Side-chain replacements in a nanobody against RluF

The target, from the bacterial dual-specificity RNA pseudouridine synthase RluF: MTLSEPVRLSKRMAELGLCSRREADVYIENGWVRVNGTPAVLGQKVSPNDRIDLDKRAHQQQAQRVTILLNKPVGFVSGQPEKNYRAAAELISEANRWQGDHSRIDFQPQHLRGLAPAGRLDIDSVGLLVLTQDGRIAKQLIGEHSNSEKEYLVRVRGNLSEQGLALLNHGLSLDGEALRPAKVTWQNADQLRFILKQGKKRQIRRMCELVGLRVVGLKRVRIGRVRLGNLPEGQWRYLAPNERF

The starting binder, a nanobody: EVQLVESGGGVVQPGRSLRLSCAASGFTLWIHIMHWVRQAPGKGLEWIGNILPGGGTNYNPSLKSLVTISRDDSTNTLYLQMNSLRAEDTAIYYCARLGGWLSELRDIRALGYWGKGTLVTVSS

Predicted starting complex, target first:
Amino acid sequence: MTLSEPVRLSKRMAELGLCSRREADVYIENGWVRVNGTPAVLGQKVSPNDRIDLDKRAHQQQAQRVTILLNKPVGFVSGQPEKNYRAAAELISEANRWQGDHSRIDFQPQHLRGLAPAGRLDIDSVGLLVLTQDGRIAKQLIGEHSNSEKEYLVRVRGNLSEQGLALLNHGLSLDGEALRPAKVTWQNADQLRFILKQGKKRQIRRMCELVGLRVVGLKRVRIGRVRLGNLPEGQWRYLAPNERF
Amino acid sequence: EVQLVESGGGVVQPGRSLRLSCAASGFTLWIHIMHWVRQAPGKGLEWIGNILPGGGTNYNPSLKSLVTISRDDSTNTLYLQMNSLRAEDTAIYYCARLGGWLSELRDIRALGYWGKGTLVTVSS
């Protein structure tokens, strides 16, 4: 039986879900990481059986990072600003914070540093967008092996047969690849409810097109256990300390 | 609570210019994509153009050289500047915002919040 090759400590820390690779390098440089009881160094390689321990200070630093939930309006980009469109992150200001935010987190300017979208919404989509300073949350939501459910309300035009509805649940392919099963049901007369565990580019819109529907509105209302709720369009709140995706 | 109130309409001679205003209340104007739409007598609704949160504008190609959309974020007011007015520009002019979570950026059927309109009559 061949033993696994050693990997860089920072990569292994990210694989174990302890932090992001960038965070790992910072923690290692600060002397906050031990391998088998010995302080680690940058570039160190480790084997699968090596014990990796984080100092309390690394845990404290992670605990101070915030995650922000935004109800993104149509017309904002999730990532970098584009010529005619502003980035959704520009809505994250103290003045634009939802008054119904019950997190008890005090706004601080450092909460705006290093916010990155953990998932994307198309420019013509509305609803729940996650912006986070915490690499562990980013990995959970958009990492290679993410299994987080995403729930959407989808307003449609056109006629949907029983066969078409069955195909939306399972049996469609995009980009030559079979889609994972989805949960698709009617919410009301012109709205479908989609629950997906994958997010190919414009996936819901392309799925609907394949079954003869045109999407006229698309709103993400849930990621994992976190719901958009009453958060008004264009406003944001903190993820509460006891909320988990 | 969302309210849009147009003003600045009236009778104007051909060849003249006119600026329409749309006062918005109950929401922050710049966060939303705002539109101008008109309806000539006996005709359907015609999309004029929109302005994006970043300030970029899009226009109906047939009207592009004649109109300019702008806004003043400090007064929460949207504007439509119209130049070289013609008799066929006689219409009720509306400002509008996308309704709820609808996402079609240039489809007037997606506009769910409308003002009452202001009448512009172009006649000698």

The site includes target loops around V74, F76, Y85, D124 and E233, and strands carrying L153 to R157 and R214 to K219. Numbering is sequential along each chain, with no antibody scheme. All structures and binding outcomes here are computed, not measured. Every replacement is in the binder, and each mutant is compared with the parent, the best design so far.

1. Binder W101 lies against target V126, L153 to R155, Q191 and G217 to K219. L102 touches target V216, and S103 hydrogen-bonds to that residue's backbone. Should W101A+L102N+S103D bind worse than the parent? Result: Yes, it is predicted to bind far worse. No reliable pose emerges. Losing the broad tryptophan ring is a plausible cause, though the other replacements may contribute.

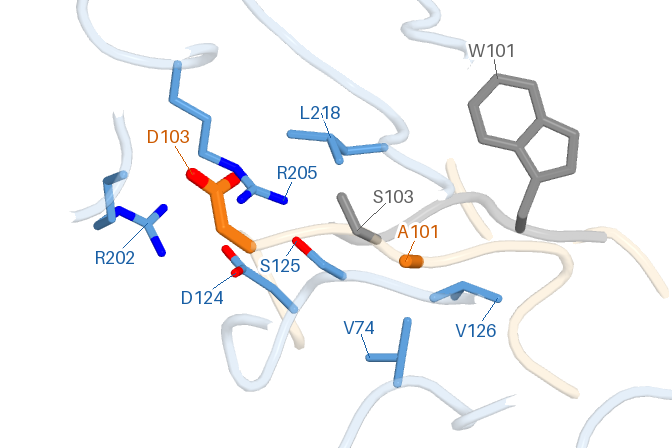
W101A and S103D overlaid on the parent's pose near target D124, V126 and R205, with old side chains gray, new ones orange and target residues blue. Dashes in these pictures mark polar contacts in a single prediction; some don't hold up in repeat predictions, and the text doesn't count them.

2. Binder G100 only grazes target E233. G100Y: keep or toss? Result: Keep; predicted binding improves, and this mutant becomes the parent. Y100 rests against target K219 and E233, and binder R97 gains a salt bridge to E233. The ring probably covers surface that glycine leaves bare.

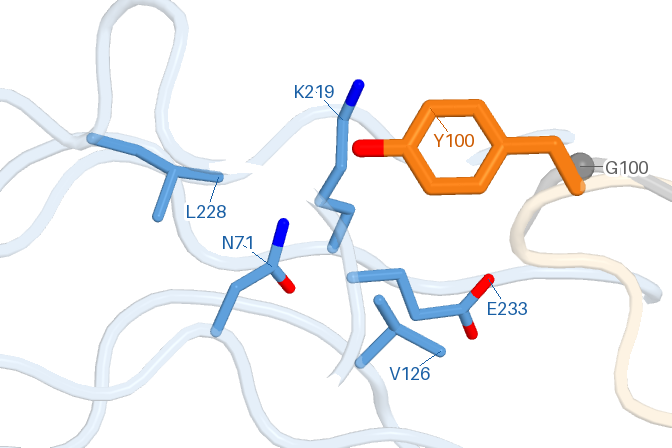
G100Y beside target N71, V126, K219 and E233.

3. Binder H32 touches target E233, Y100 meets K219 and E233, and L102 meets V216. Does H32Y+Y100G+L102Y help or harm? Result: Neither, really; predicted binding is about the same, and the parent stays. Y32 hydrogen-bonds to the target's E233 backbone, Y102 leans on R155, and binder S103 trades one bond to V216 for bonds to D124 and R205. These gains may offset losing the Y100 ring and the R97 salt bridge.

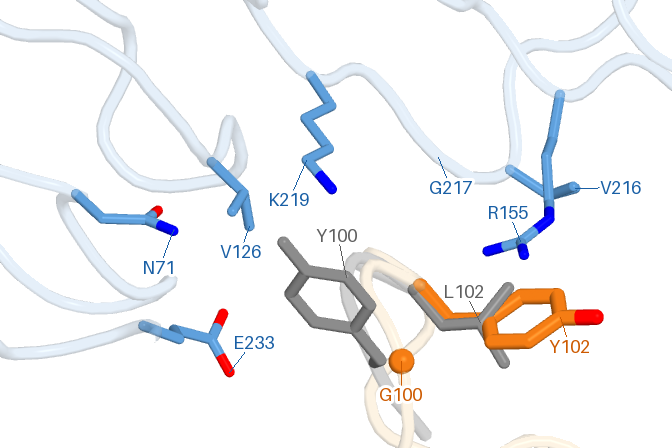
L102Y and Y100G near target R155, V216, K219 and E233.

4. Binder S103 touches target D124 and hydrogen-bonds to the V216 backbone through both its hydroxyl and its own backbone. Is S103G a poorer binder than the parent? Result: Yes, it is predicted to be poorer. Only the bond between backbones survives, suggesting that the serine side chain helps hold the loop against the target strand.

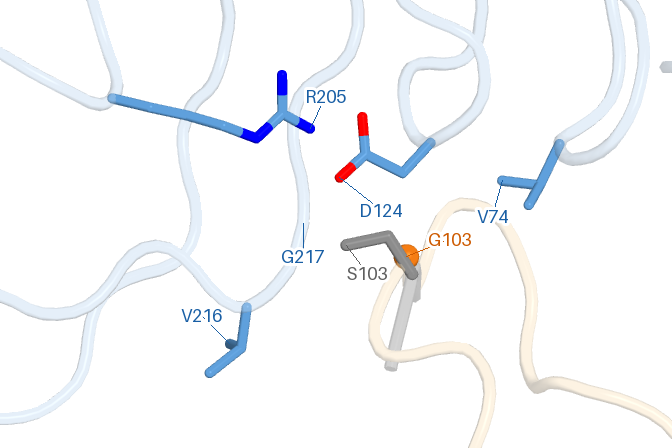
S103G near target D124, R205 and V216.

5. Binder R97 pairs with target E233, L98 touches V74, and S103 contacts D124 and V216. Would R97Y+L98H+S103R bind better or worse? Result: Far worse, by prediction. The mutant has no dependable pose. Tyrosine cannot keep the salt bridge, and arginine may crowd the serine's place near target R205, but these effects cannot be separated.

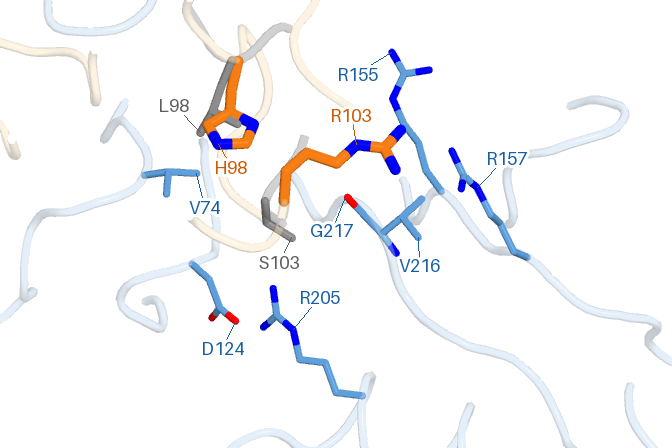
S103R and L98H overlaid on the parent's pose near target V74, D124 and R205.

6. Binder I31 sits against target P73 and L91. Should we expect I31T to bind worse than the parent? Result: Yes, predicted binding is far worse. T31 keeps L91 but loses P73, and binder H32 loses contact with target E233. A smaller, polar side chain probably suits this hydrophobic patch poorly, although the contacts hardly explain so large a drop.

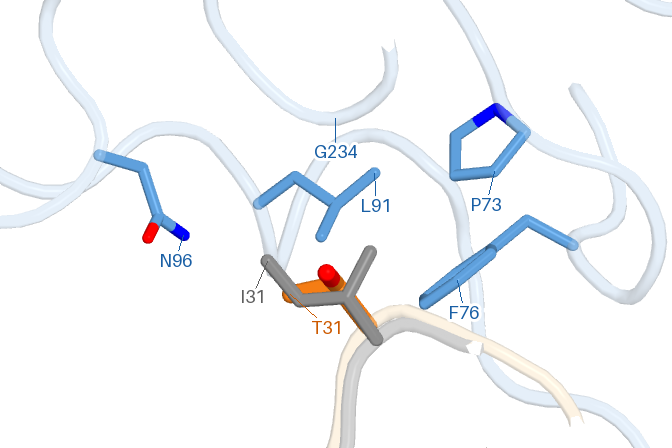
I31T beside target P73, F76 and L91.

7. Binder Y100 touches target K219 and E233, E104 forms a salt bridge with target R214, and R109 sits near that same positive charge. Y100G+E104D+R109E: keep or toss? Result: Toss; computed binding worsens. D104 retains the salt bridge and adds a backbone bond to target V216, while E109 makes no lasting contact. Losing the Y100 ring likely outweighs any relief from charge repulsion.

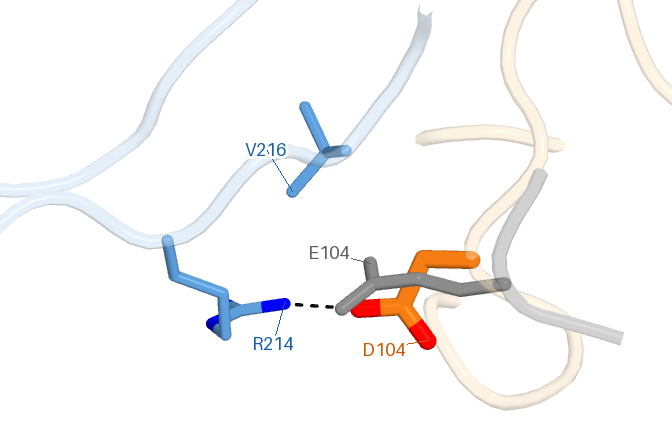
E104D beside target R214 and V216.

8. Binder W30 lies against target F76, R86 and L91, I31 touches P73 and L91, and R109 is near R214. Does W30Y+I31W+R109L help or harm? Result: It greatly harms predicted binding. No trustworthy pose is found. Reshaping two neighboring hydrophobic side chains may spoil the fit of CDR1, but no single replacement can be blamed.

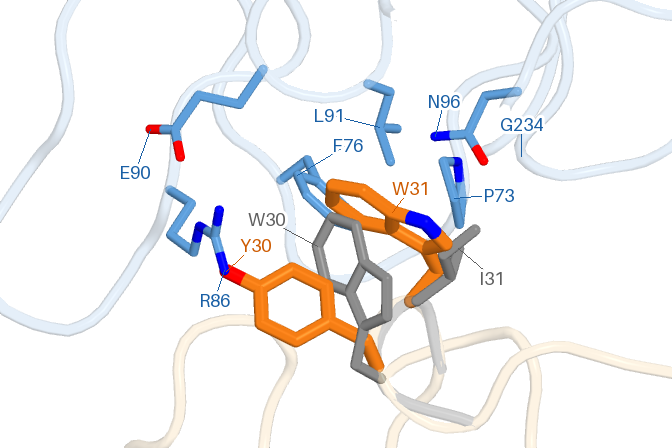
I31W and W30Y overlaid on the parent's pose near target P73, F76, R86 and L91.

9. Binder W101 spans the target strands around L153 and L218. Is W101H a poorer binder than the parent? Result: Yes, a far poorer one in the prediction. The model cannot place it with confidence. Histidine is aromatic but smaller and more polar, so the site seems to need tryptophan's large nonpolar face.

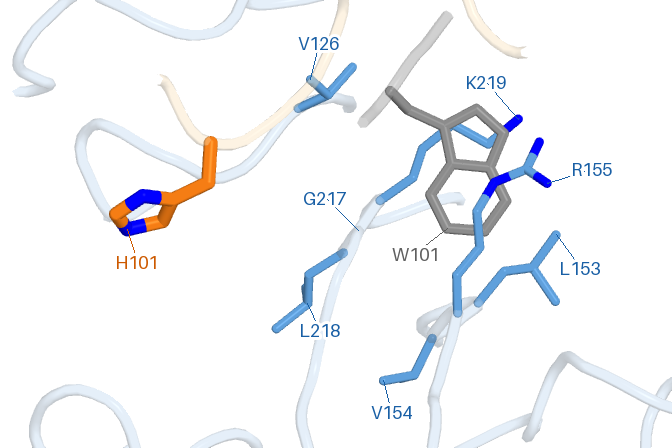
W101H overlaid on the parent's pose near target V126, L153, R155 and L218.

10. Binder I31 contacts target P73 and L91, Y100 contacts K219 and E233, and L102 contacts V216. Would I31M+Y100W+L102I bind better or worse? Result: It is expected to bind far worse. Without a reliable pose, contacts offer no explanation. Each replacement keeps its general chemical class, which suggests that shape matters in at least one of these positions.

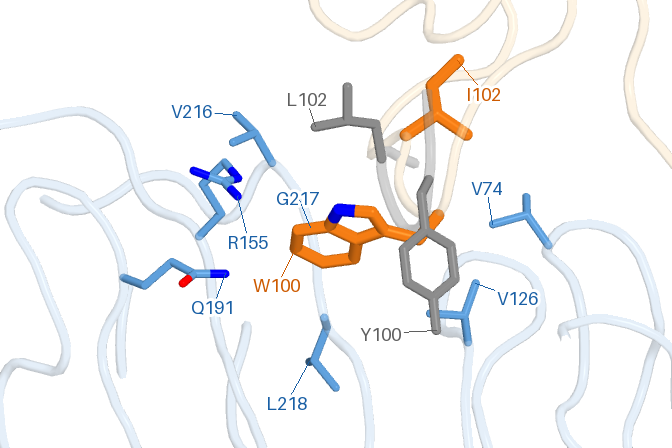
Y100W and L102I near target V126, R155 and V216.

11. Binder G54 just brushes target R86, while L102 and S103 lie along target V216. Should G54P+L102N+S103D bind worse than the parent? Result: Yes, modelled binding is far worse. No convincing pose appears, even with W101 intact. Aspartate may be repelled by target D124, asparagine gives up nonpolar surface, and proline may strain CDR2; any of these could contribute.

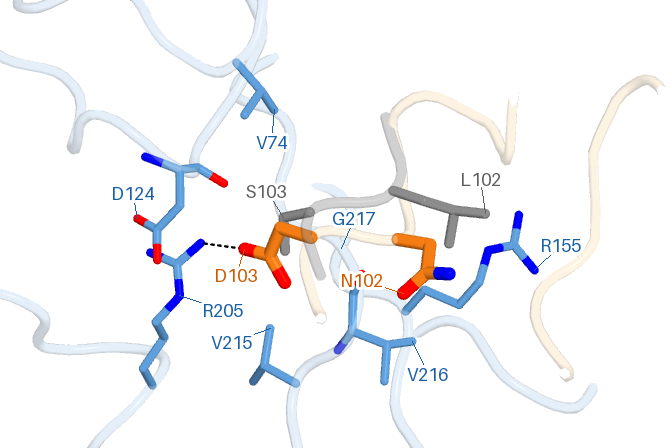
S103D and L102N near target D124, R155, R205 and V216.

12. Binder I31 meets target P73 and L91, Y100 meets K219 and E233, and W101 covers the strands around L153 and L218. I31M+Y100L+W101L: keep or toss? Result: Toss; predicted binding worsens sharply. The pose is uncertain. Leucines probably cannot cover what the rings do, in line with the other W101 replacements, though I31M may also matter.

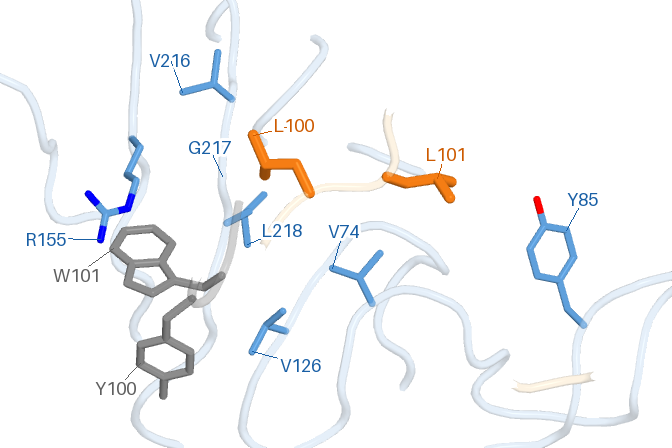
W101L and Y100L overlaid on the parent's pose near target V126, R155 and L218.

13. Binder H32 touches target E233, G56 has no consistent partner, and L102 touches target V216. Does H32K+G56S+L102Y help or harm? Result: It helps predicted binding, and the mutant becomes the parent. K32 forms a salt bridge with E233 as binder R97 loses its own. Y102 rests on target R155 and hydrogen-bonds to it, while S56 skims target N84. Binder S103 again exchanges a bond to V216 for bonds to D124 and R205. The new polar pairings likely help, but none is tested alone.

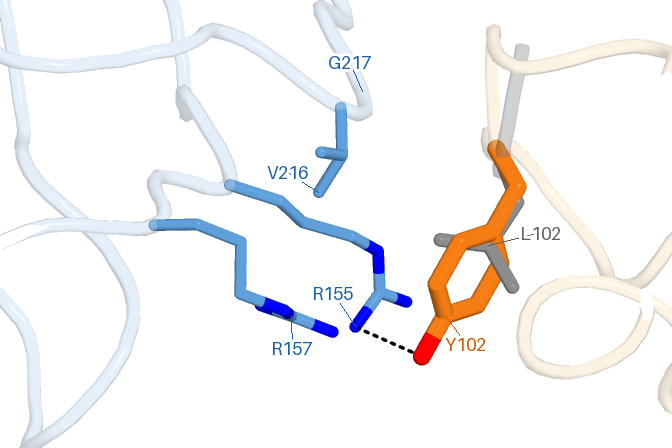
L102Y beside target R155, R157 and V216.

14. Binder I33 rests on target V74, while L52 and L105 make only glancing contact with target Y85 and V74, respectively. Is I33Y+L52Q+L105H a poorer binder than the parent? Result: No, it is predicted to be better, and it is carried forward. Y33 covers target V74 and G75, and Q52 lies against Y85 while hydrogen-bonding to the N84 backbone. H105 has no stable contact, and binder I31 loses target L91. Fuller contact with these target loops plausibly explains the gain, though the credit belongs to the set.

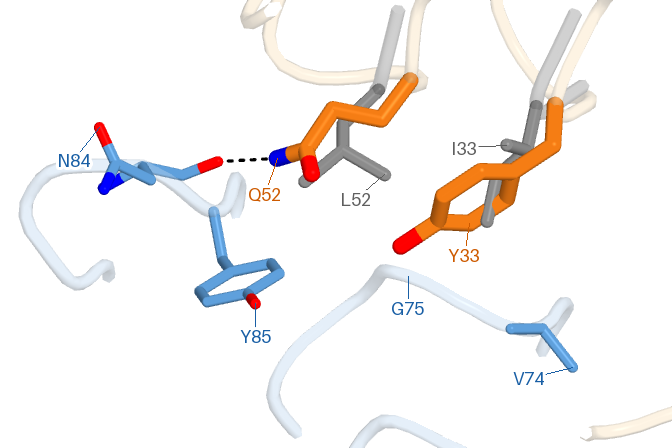
I33Y and L52Q beside target V74, G75, N84 and Y85.

The best design overall carries H32K+I33Y+L52Q+G56S+G100Y+L102Y+L105H and is predicted to bind far better than the start, with a confidently modelled interface.

Its sequence: EVQLVESGGGVVQPGRSLRLSCAASGFTLWIKYMHWVRQAPGKGLEWIGNIQPGGSTNYNPSLKSLVTISRDDSTNTLYLQMNSLRAEDTAIYYCARLGYWYSEHRDIRALGYWGKGTLVTVSS

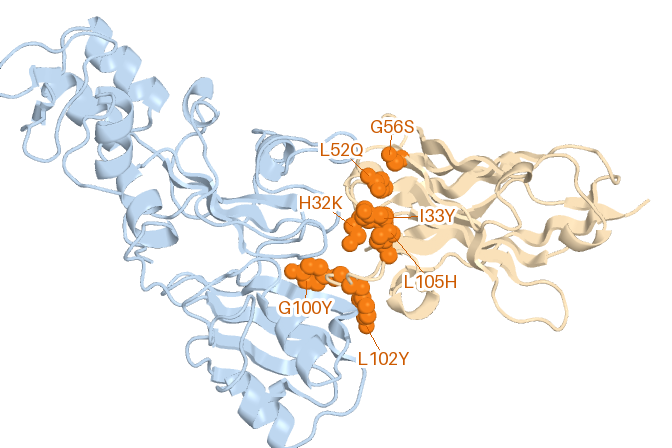
The whole final complex, with the target pale blue, the binder pale orange and side chains that differ from the start as orange spheres.

What does this target want? The predictions favor a CDR3 with tryptophan at 101 across the target strands, tyrosine at 100 against target K219 and E233, and a small hydrogen-bonding serine at 103. An acidic residue at binder 104 pairs with target R214. In CDR1, they favor keeping hydrophobic W30 and I31 at the target patch around F76 and L91.

Other choices are favored only as parts of groups: lysine at binder 32 for target E233, tyrosine at 102 for R155, tyrosine at 33 for V74 and G75, and polar side chains at 52 and 56, both of which hydrogen-bond to target N84 in the best design.

The predictions argue against shrinking W101, removing the side chain of S103 or putting threonine at 31. Less certainly, since other replacements accompany them, they also disfavor a charge at 103 and methionine or tryptophan at 31.